Designing an antibody Fv against flagellar protein FliS

The target is flagellar protein FliS from Chloroflexota: MASVTELYQSNAALTASPLVRLLTVYDYALSACRQERLEELGKALRVLRESLDFTYPIAYQLAAIYQWCGELGRKGSFAEAGRLLRELRDAWAMAGRALNASSSVSGEEPYRRPLQRVHAMV

The starting Fv, numbered sequentially along each chain: VH: EVQLLESGGDLIQPGGSLRLSCAASGVTIGDNDMSWVRQAPGKGLEWVSIIFVDGNTFYADSVKGRFTISRDNSKNTLYLQMHSLRAEDTAVYYCARIGFPLGMDVWGKGTTVTVSS VL: DIVMTQSPSFLSASVGDRVTITCRASQGVGILLAWYQQKPGKAPKLLIQAISDLQSGVPSRFSGSGSGTEFTLTISSLQPEDFATYYCQQSLLFPWTFGQGTKVEIK

In silico complex, binder last:
């Protein structure tokens, strides 16, 4: 029998917060870029694009960037695609930390909340 | 092959209204994200508004509430309805197609709006 | 608003010179950075989008580079027809904003 700890660890992705799930998809895409695995990059980018909520204005820009990263991968420019995706990943991670800090201090930095919410299904 | 042609620019008094038109050929307005950009005499470029293919619209703060971007797909024409015009709205107005990724890759020749008492 | 600042505002150069125009953004714009050329009395023309992606029909003497908040447009060998005003533009956050322009004169 697997230990309770082992079973709990295997289920960690299923119970992850929306932000952690989003960052996990980014990390998957970044790994695909480092390994130059076009199909895996394409799958990650599809998850990102399909999770966009276009009631947020930034969704249009993110959709364009994800599609552009796909074109870069098709051209073999995985390092460039990885750089763009890392910049976005780090911005999401930073916004998540600022949002958590702001929720103990109300009303600050409202522009960062749309960035977290724009991927409503990840 | 793709061409955009603006019309409807005029001399008008402050507080007046105008509707600008942008007729397209070689491109279907309803299948493209479209934008208005203006340029005051001797000045730089200023983004005014965008309409996305899904119909969502966004505006510069300086025109929000006074200007409305719209389109008529049956006429293949983009519009900018302007109300409560001010002297600072004086400019050449360009329509532009938004290409991929989000550069304005086709521009009309512009139409001139002059707001003067 | 993201403020786009170009330098220089004016530039005089000879045919054949290498010309570099700098665009600085008040915050990061990702890849959503474009360059336009505008000749007197004419509409702007897109030269480059996505920092470095040259538009079809634009001569290869034009190139773009940069990242984060610092971007450059380079003309490797200035030609008489390159006499124009050049604008950078960000399309990451609304309102979309242009630099104030760089006017290039041929000596």
């Amino acid at each position: 029998m697997a230990s309770v700890t082992e079973l709990y660890q295997s289920n960690a992705a299923l119970t992850a917060s929306p932000l952690v799930r989003l960052l996990t998809v980014y990390d998957y895409a970044l790994s695909a870029c480092r390994q130059e695995r076009l199909e895996e990059l394409g799958k990650a980018l599809r998850v990102l694009r399909e999770s966009l909520d276009f009631t947020y204005p930034i969704a249009y820009q993110l959709a364009a960037i994800y599609q552009w990263c796909g074109e870069l991968g098709r051209k073999g420019s995985f390092a460039e695609a990885g750089r763009l995706l890392r910049e976005l990943r780090d911005a999401w991670a930073m916004a998540g930390r600022a949002l958590n800090a702001s929720s103990s201090v109300s009303g600050e930095e409202p522009y960062r909340r749309p960035l977290q919410r724009v991927h409503a299904m990840v | 092959e793709v061409q955009l042609l603006e019309s409807g620019g005029d001399l008008i008094q402050p507080g007046g209204s105008l509707r600008l038109s942008c007729a397209a050929s070689g491109v279907t307005i309803g299948d493209n994200d479209m934008s208005w950009v203006r340029q005051a005499p001797g000045k730089g470029l200023e983004w005014v508004s965008i309409i996305f293919v899904d119909g969502n619209t966004f505006y510069a703060d300086s025109v929000k509430g006074r200007f409305t971007i719209s389109r008529d797909n049956s006429k293949n024409t983009l519009y900018l309805q302007m109300h409560s015009l001010r002297a600072e709205d004086t400019a050449v107005y360009y329509c532009a197609r938004i290409g991929f990724p989000l550069g304005m890759d086709v521009w009309g020749k512009g139409t001139t709006v002059t707001v003067s008492s | 608003d993201i403020v786009m600042t170009q330098s220089p505002s004016f530039l005089s150069a000879s045919v054949g010179d290498r010309v570099t125009i700098t665009c600085r953004a008040s915050q990061g714009v990702g890849i959503l950075l474009a360059w336009y050329q505008q000749k007197p009395g004419k509409a702007p023309k897109l030269l480059i989008q996505a920092i470095s992606d040259l538009q079809s029909g634009v001569p290869s003497r034009f190139s773009g580079s940069g990242s984060g908040t610092e971007f450059t447009l380079t003309i490797s060998s200035l030609q008489p027809e390159d006499f124009a005003t050049y604008y950078c533009q960000q399309s990451l956050l609304f309102p979309w904003t242009f630099g104030q322009g760089t006017k290039v004169e041929i000596k």

Every structure, gain and loss described here is computed, not measured.

What does light-chain I31F do in CDR-L1, where isoleucine rests against the target's I65, W68 and L84? Result: the mutant ranks worse. Phenylalanine touches the same residues, so the contacts leave the loss unexplained.

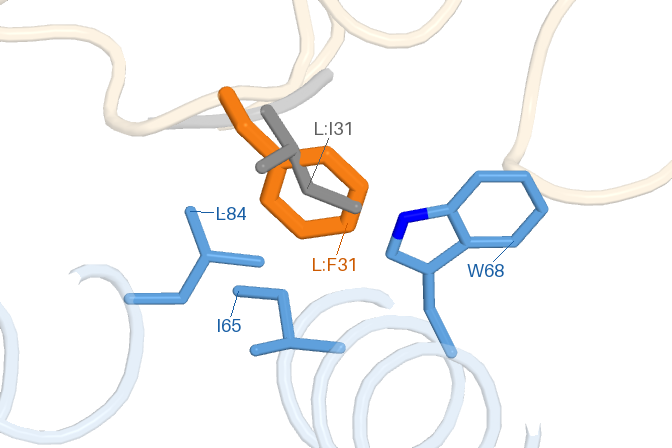
Light-chain I31F beside the target's I65, W68 and L84, with the old side chain gray, the new orange and the target blue. The close-ups each come from a single predicted structure, whose polar contacts are dashed; only those that persist from model to model count as bonds in the text.

What about light-chain L92F + F94W in CDR-L3? L92 touches the target's I58 and hydrogen-bonds through its backbone to Q61, while F94 touches P57. Result: predicted binding is stronger, and this mutant becomes the incumbent. F92 adds the target's I65, while W94 adds Q61 and a hydrogen bond to P57's backbone. Broader rings and tryptophan's donor NH plausibly help, though neither edit is tested alone.

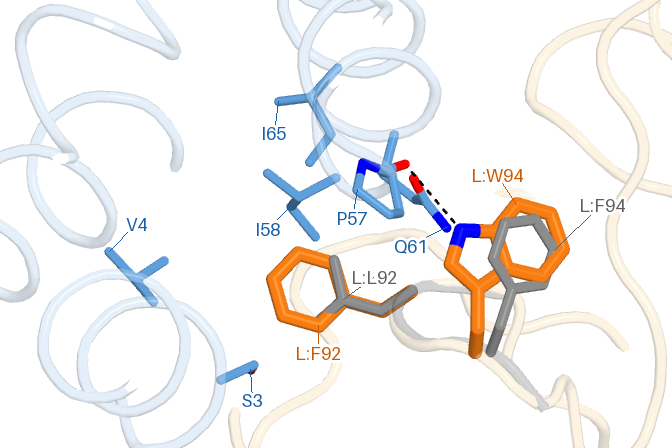
Light-chain L92F + F94W near the target's P57, I58, Q61 and I65.

How does light-chain L32F fare in CDR-L1, where leucine meets the target's Q61 and I65? Result: the calculation favors it, and it is carried forward. The ring also reaches A64, probably covering this helix more fully. Elsewhere, some packing on the target's W68 goes, but light-chain I31, S91 and D53 gain polar links to its Y111, Q61 and K75, respectively.

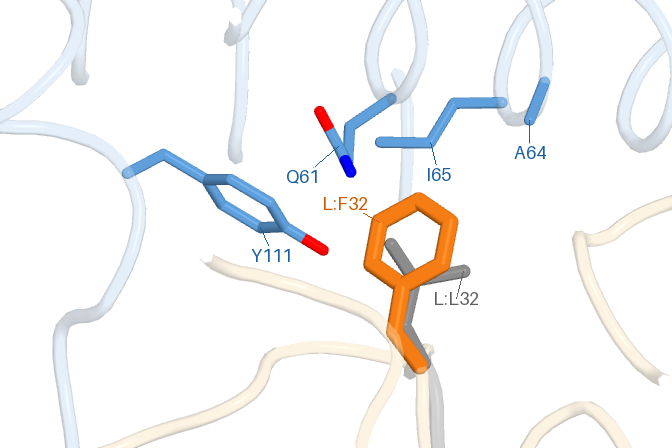
Light-chain L32F with the target's Q61, A64, I65 and Y111.

What follows from heavy-chain L102I + light-chain S91N? L102, in CDR-H3, lies against the target's Q61 and A64, and the S91 backbone bonds to Q61. Result: the mutant ranks far worse. N91 adds a hydrogen bond to Q61, but I102 trades A64 for I65, the binder shifts, and the Y111 and K75 links break. An extra hydrogen bond apparently cannot offset the altered fit.

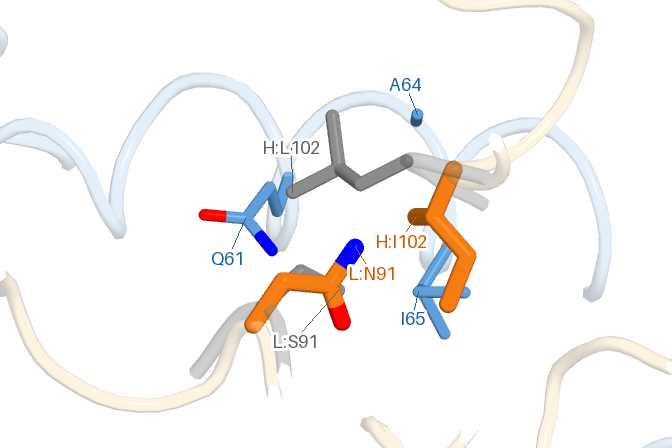
Heavy-chain L102I + light-chain S91N around the target's Q61, A64 and I65.

What happens with heavy-chain D54E + light-chain F32Y? D54, in CDR-H2, hydrogen-bonds to the target's Y60, and F32 covers its Q61, A64 and I65. Result: the predicted effect is strongly negative. The longer E54 makes no lasting contact. Y32 bonds to the target's H119 and Q61 backbone but leaves A64 and I65. Losing either the Y60 bond or the nonpolar packing could be responsible.

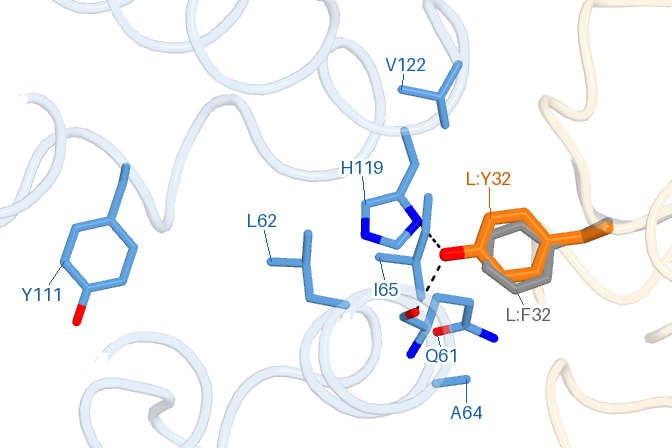
Light-chain F32Y among the target's Q61, A64, I65 and H119.

Where does heavy-chain I29S + light-chain D53T lead? I29, in CDR-H1, has no steady target contact, while D53, in CDR-L2, touches the target's W68 and forms a salt bridge with K75. Result: predicted binding is much weaker. S29 stays off the target, and T53 bonds to its E80 and R83 in a shifted pose. The lost charge pair may matter, as may disturbed loop support at heavy-chain 29.

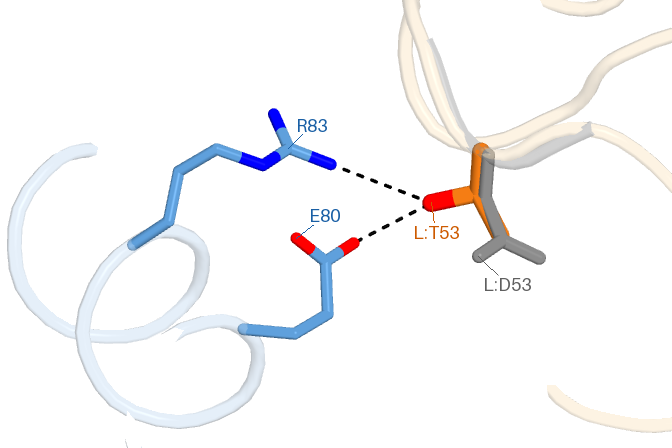
Light-chain D53T next to the target's E80 and R83.

How about heavy-chain F52Y + F100L, where F52 of CDR-H2 touches the target's Y60 and F100 of CDR-H3 touches its Q67? Result: the calculation strongly disfavors the pair. Y52 keeps Y60 and L100 adds A64 and W68, yet the light chain loses contacts with the target's P110 and Y111. The local contacts offer no clear explanation.

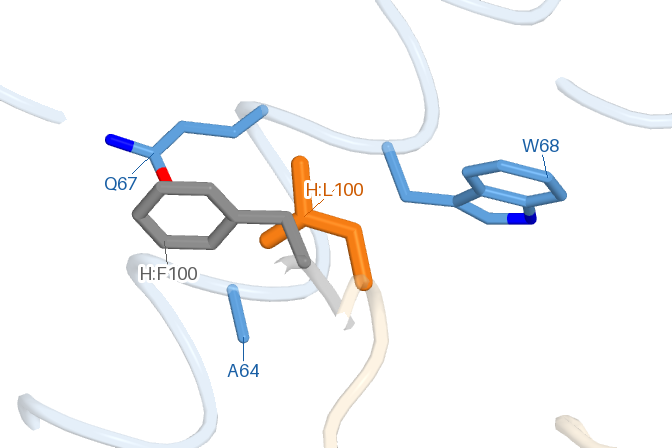
Heavy-chain F100L by the target's A64, Q67 and W68.

What do the polar edits heavy-chain F100S + L102H do? F100 meets the target's Q67, and L102 its Q61 and A64. Result: this mutant ranks worse. S100 hydrogen-bonds to A64's backbone, but H102 drops Q61, and light-chain S91 loses its bond to that residue. A looser hold on Q61 may be the cost.

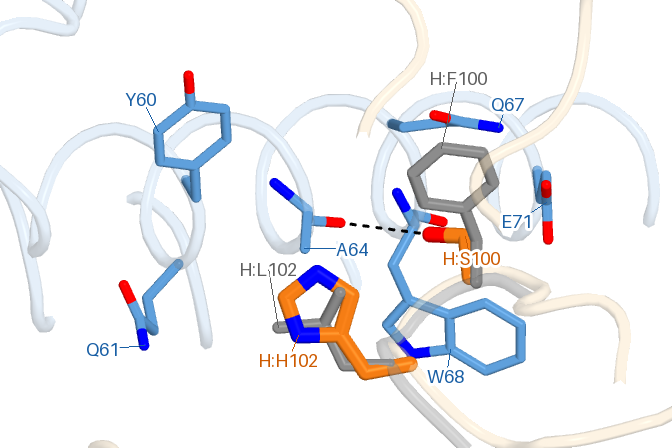
Heavy-chain F100S + L102H near the target's Q61, A64 and Q67.

What comes of heavy-chain D54R + P101A, given that D54 bonds to the target's Y60 and P101, in CDR-H3, rests on its W68? Result: the predicted effect is strongly negative. No reliable pose emerges, so new contacts cannot be assigned. Replacing a short acid with a long base could disrupt the fit, as could removing proline's restraint on the loop.

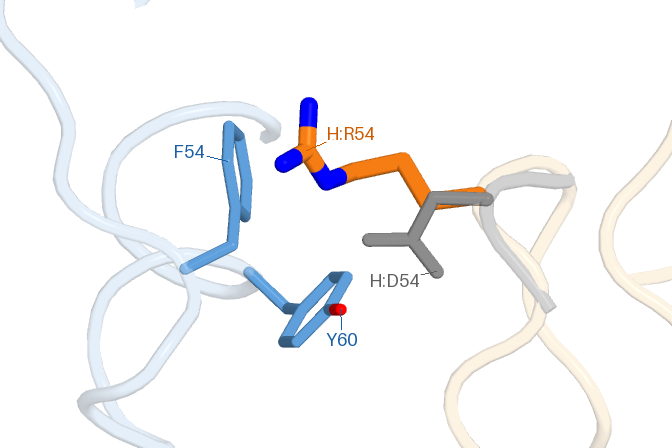
Heavy-chain D54R laid onto the earlier pose, beside the target's F54 and Y60.

How does heavy-chain L102V + light-chain G30Y compare? L102 contacts the target's Q61 and A64, while G30, in CDR-L1, only grazes its P110 and Y111. Result: it ranks far worse. Y30 reaches the target's E87, but V102 merely brushes A64. Like isoleucine and histidine, valine fails to span both Q61 and A64, suggesting leucine's shape suits this spot, though each comes with a second edit.

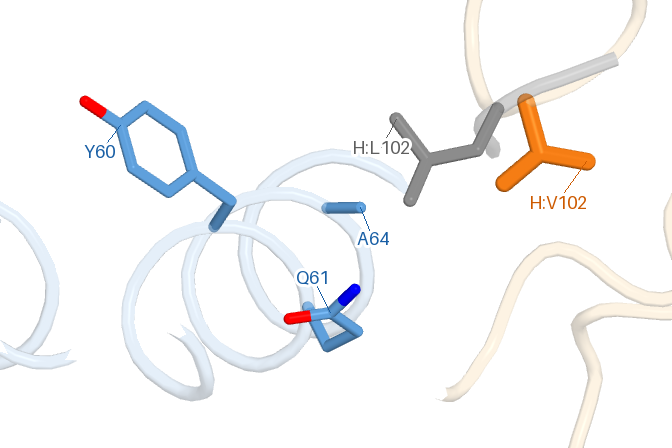
Heavy-chain L102V with the target's Y60, Q61 and A64.

What about heavy-chain P101Y + light-chain L93Y? P101 sits against the target's W68, and L93, in CDR-L3, scarcely meets its I58. Result: predicted binding is much weaker, and the pose is too uncertain to interpret. Both mutants lacking P101 end this way, hinting that proline shapes CDR-H3, although their partner edits may contribute.

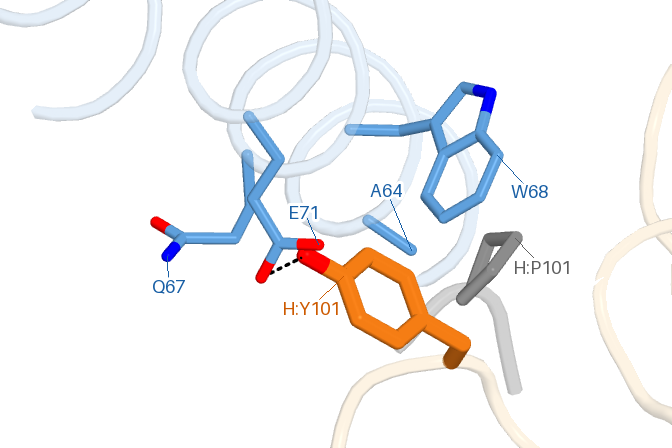
Heavy-chain P101Y near the target's A64, Q67, W68 and E71.

How does light-chain I31F behave in the current incumbent, where I31 touches the target's I65 and L84 and its backbone bonds to Y111? Result: the calculation strongly disfavors it. The ring adds W68, but the Y111 bond disappears and light-chain F32 leaves A64. Two losses with this edit alone suggest that a bulky ring fits poorly here.

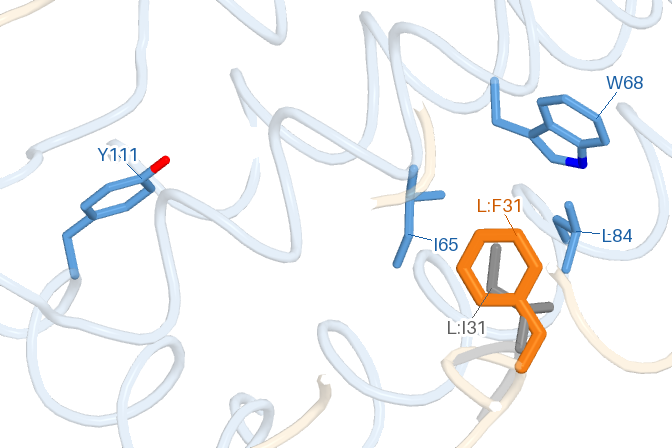
Light-chain I31F among the target's I65, W68, L84 and Y111.

What happens with heavy-chain F100K + light-chain G30I? F100 touches the target's Q67, while G30 skims its P110 and Y111. Result: the mutant ranks better and becomes the incumbent. K100 lies along the target's W68 and forms a salt bridge with E71, while I30 settles against E87, L88 and A91. The pose shifts, giving up the Y111 bond but bringing light-chain I31 onto E87 and L88. Charge pairing and nonpolar packing could both contribute.

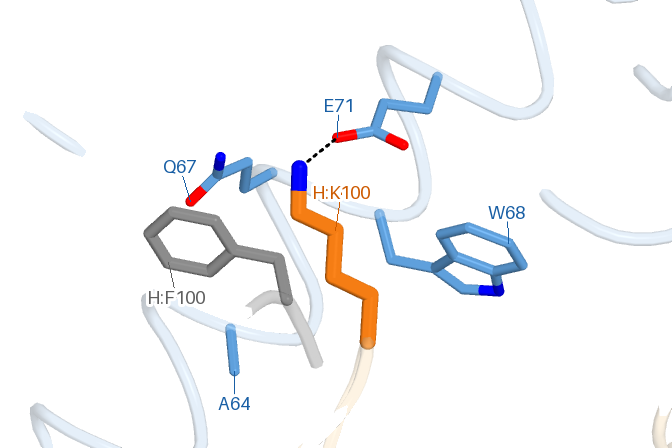
Heavy-chain F100K beside the target's A64, Q67, W68 and E71.

What does heavy-chain K100L + light-chain F32N do, when K100 engages the target's W68 and E71, and F32 its Q61, I65 and L88? Result: the predicted effect is negative. The binder moves, L100 touches A64, Q67 and W68 without a salt bridge, and the small, polar N32 hardly reaches Q61 or I65. Either the missing charge or the missing ring could account for it.

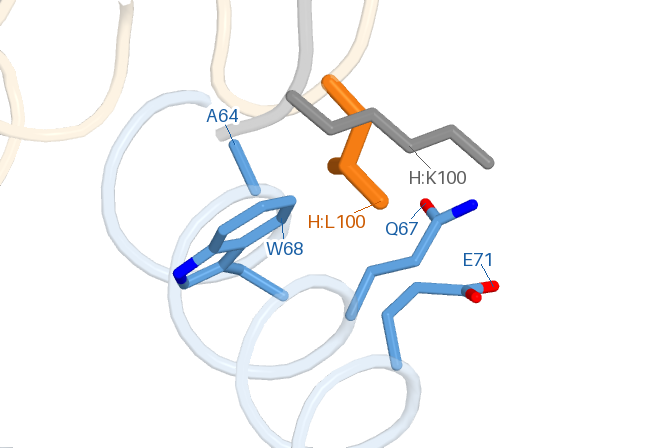
Heavy-chain K100L with the target's A64, Q67, W68 and E71.

The best design overall carries heavy-chain F100K and light-chain G30I + L32F + L92F + F94W. It ranks far better than the start, with a confidently predicted interface: VH: EVQLLESGGDLIQPGGSLRLSCAASGVTIGDNDMSWVRQAPGKGLEWVSIIFVDGNTFYADSVKGRFTISRDNSKNTLYLQMHSLRAEDTAVYYCARIGKPLGMDVWGKGTTVTVSS VL: DIVMTQSPSFLSASVGDRVTITCRASQGVIIFLAWYQQKPGKAPKLLIQAISDLQSGVPSRFSGSGSGTEFTLTISSLQPEDFATYYCQQSFLWPWTFGQGTKVEIK

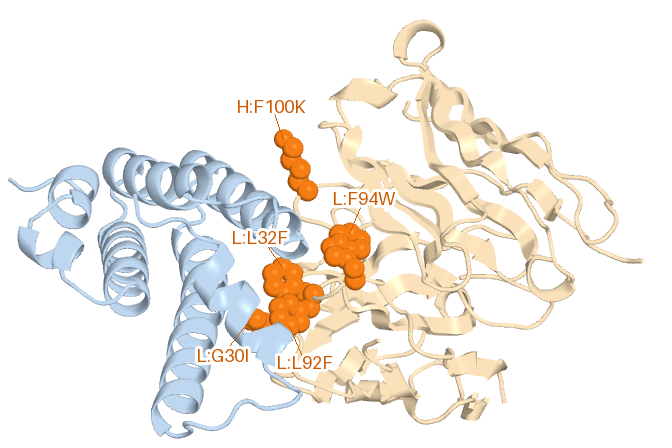
The final complex, with the target pale blue, the binder pale orange and changed side chains as orange spheres.

The predictions favor broad packing along the target's helix from P57 to E71. In the light chain, that means phenylalanine at 32 over the target's Q61 and I65, phenylalanine at 92 against I58, and tryptophan at 94 bonding to P57's backbone. Isoleucines at light-chain 30 and 31 cover the neighboring patch of L84, L88 and A91. Heavy-chain F52, D54, N56 and F58 surround the target's Y60, while heavy-chain P101 and L102 fit around its A64. Opposite charges pair heavy-chain K100 with the target's E71, and light-chain D53 with its R83, despite the nearby E80.

The clearest edit to avoid is phenylalanine at light-chain 31. On evidence from paired edits only, the predictions also discourage polar residues at light-chain 32 and replacing light-chain D53 or heavy-chain D54, P101 or L102. New hydrogen bonds appear to be a poor trade when they displace existing packing.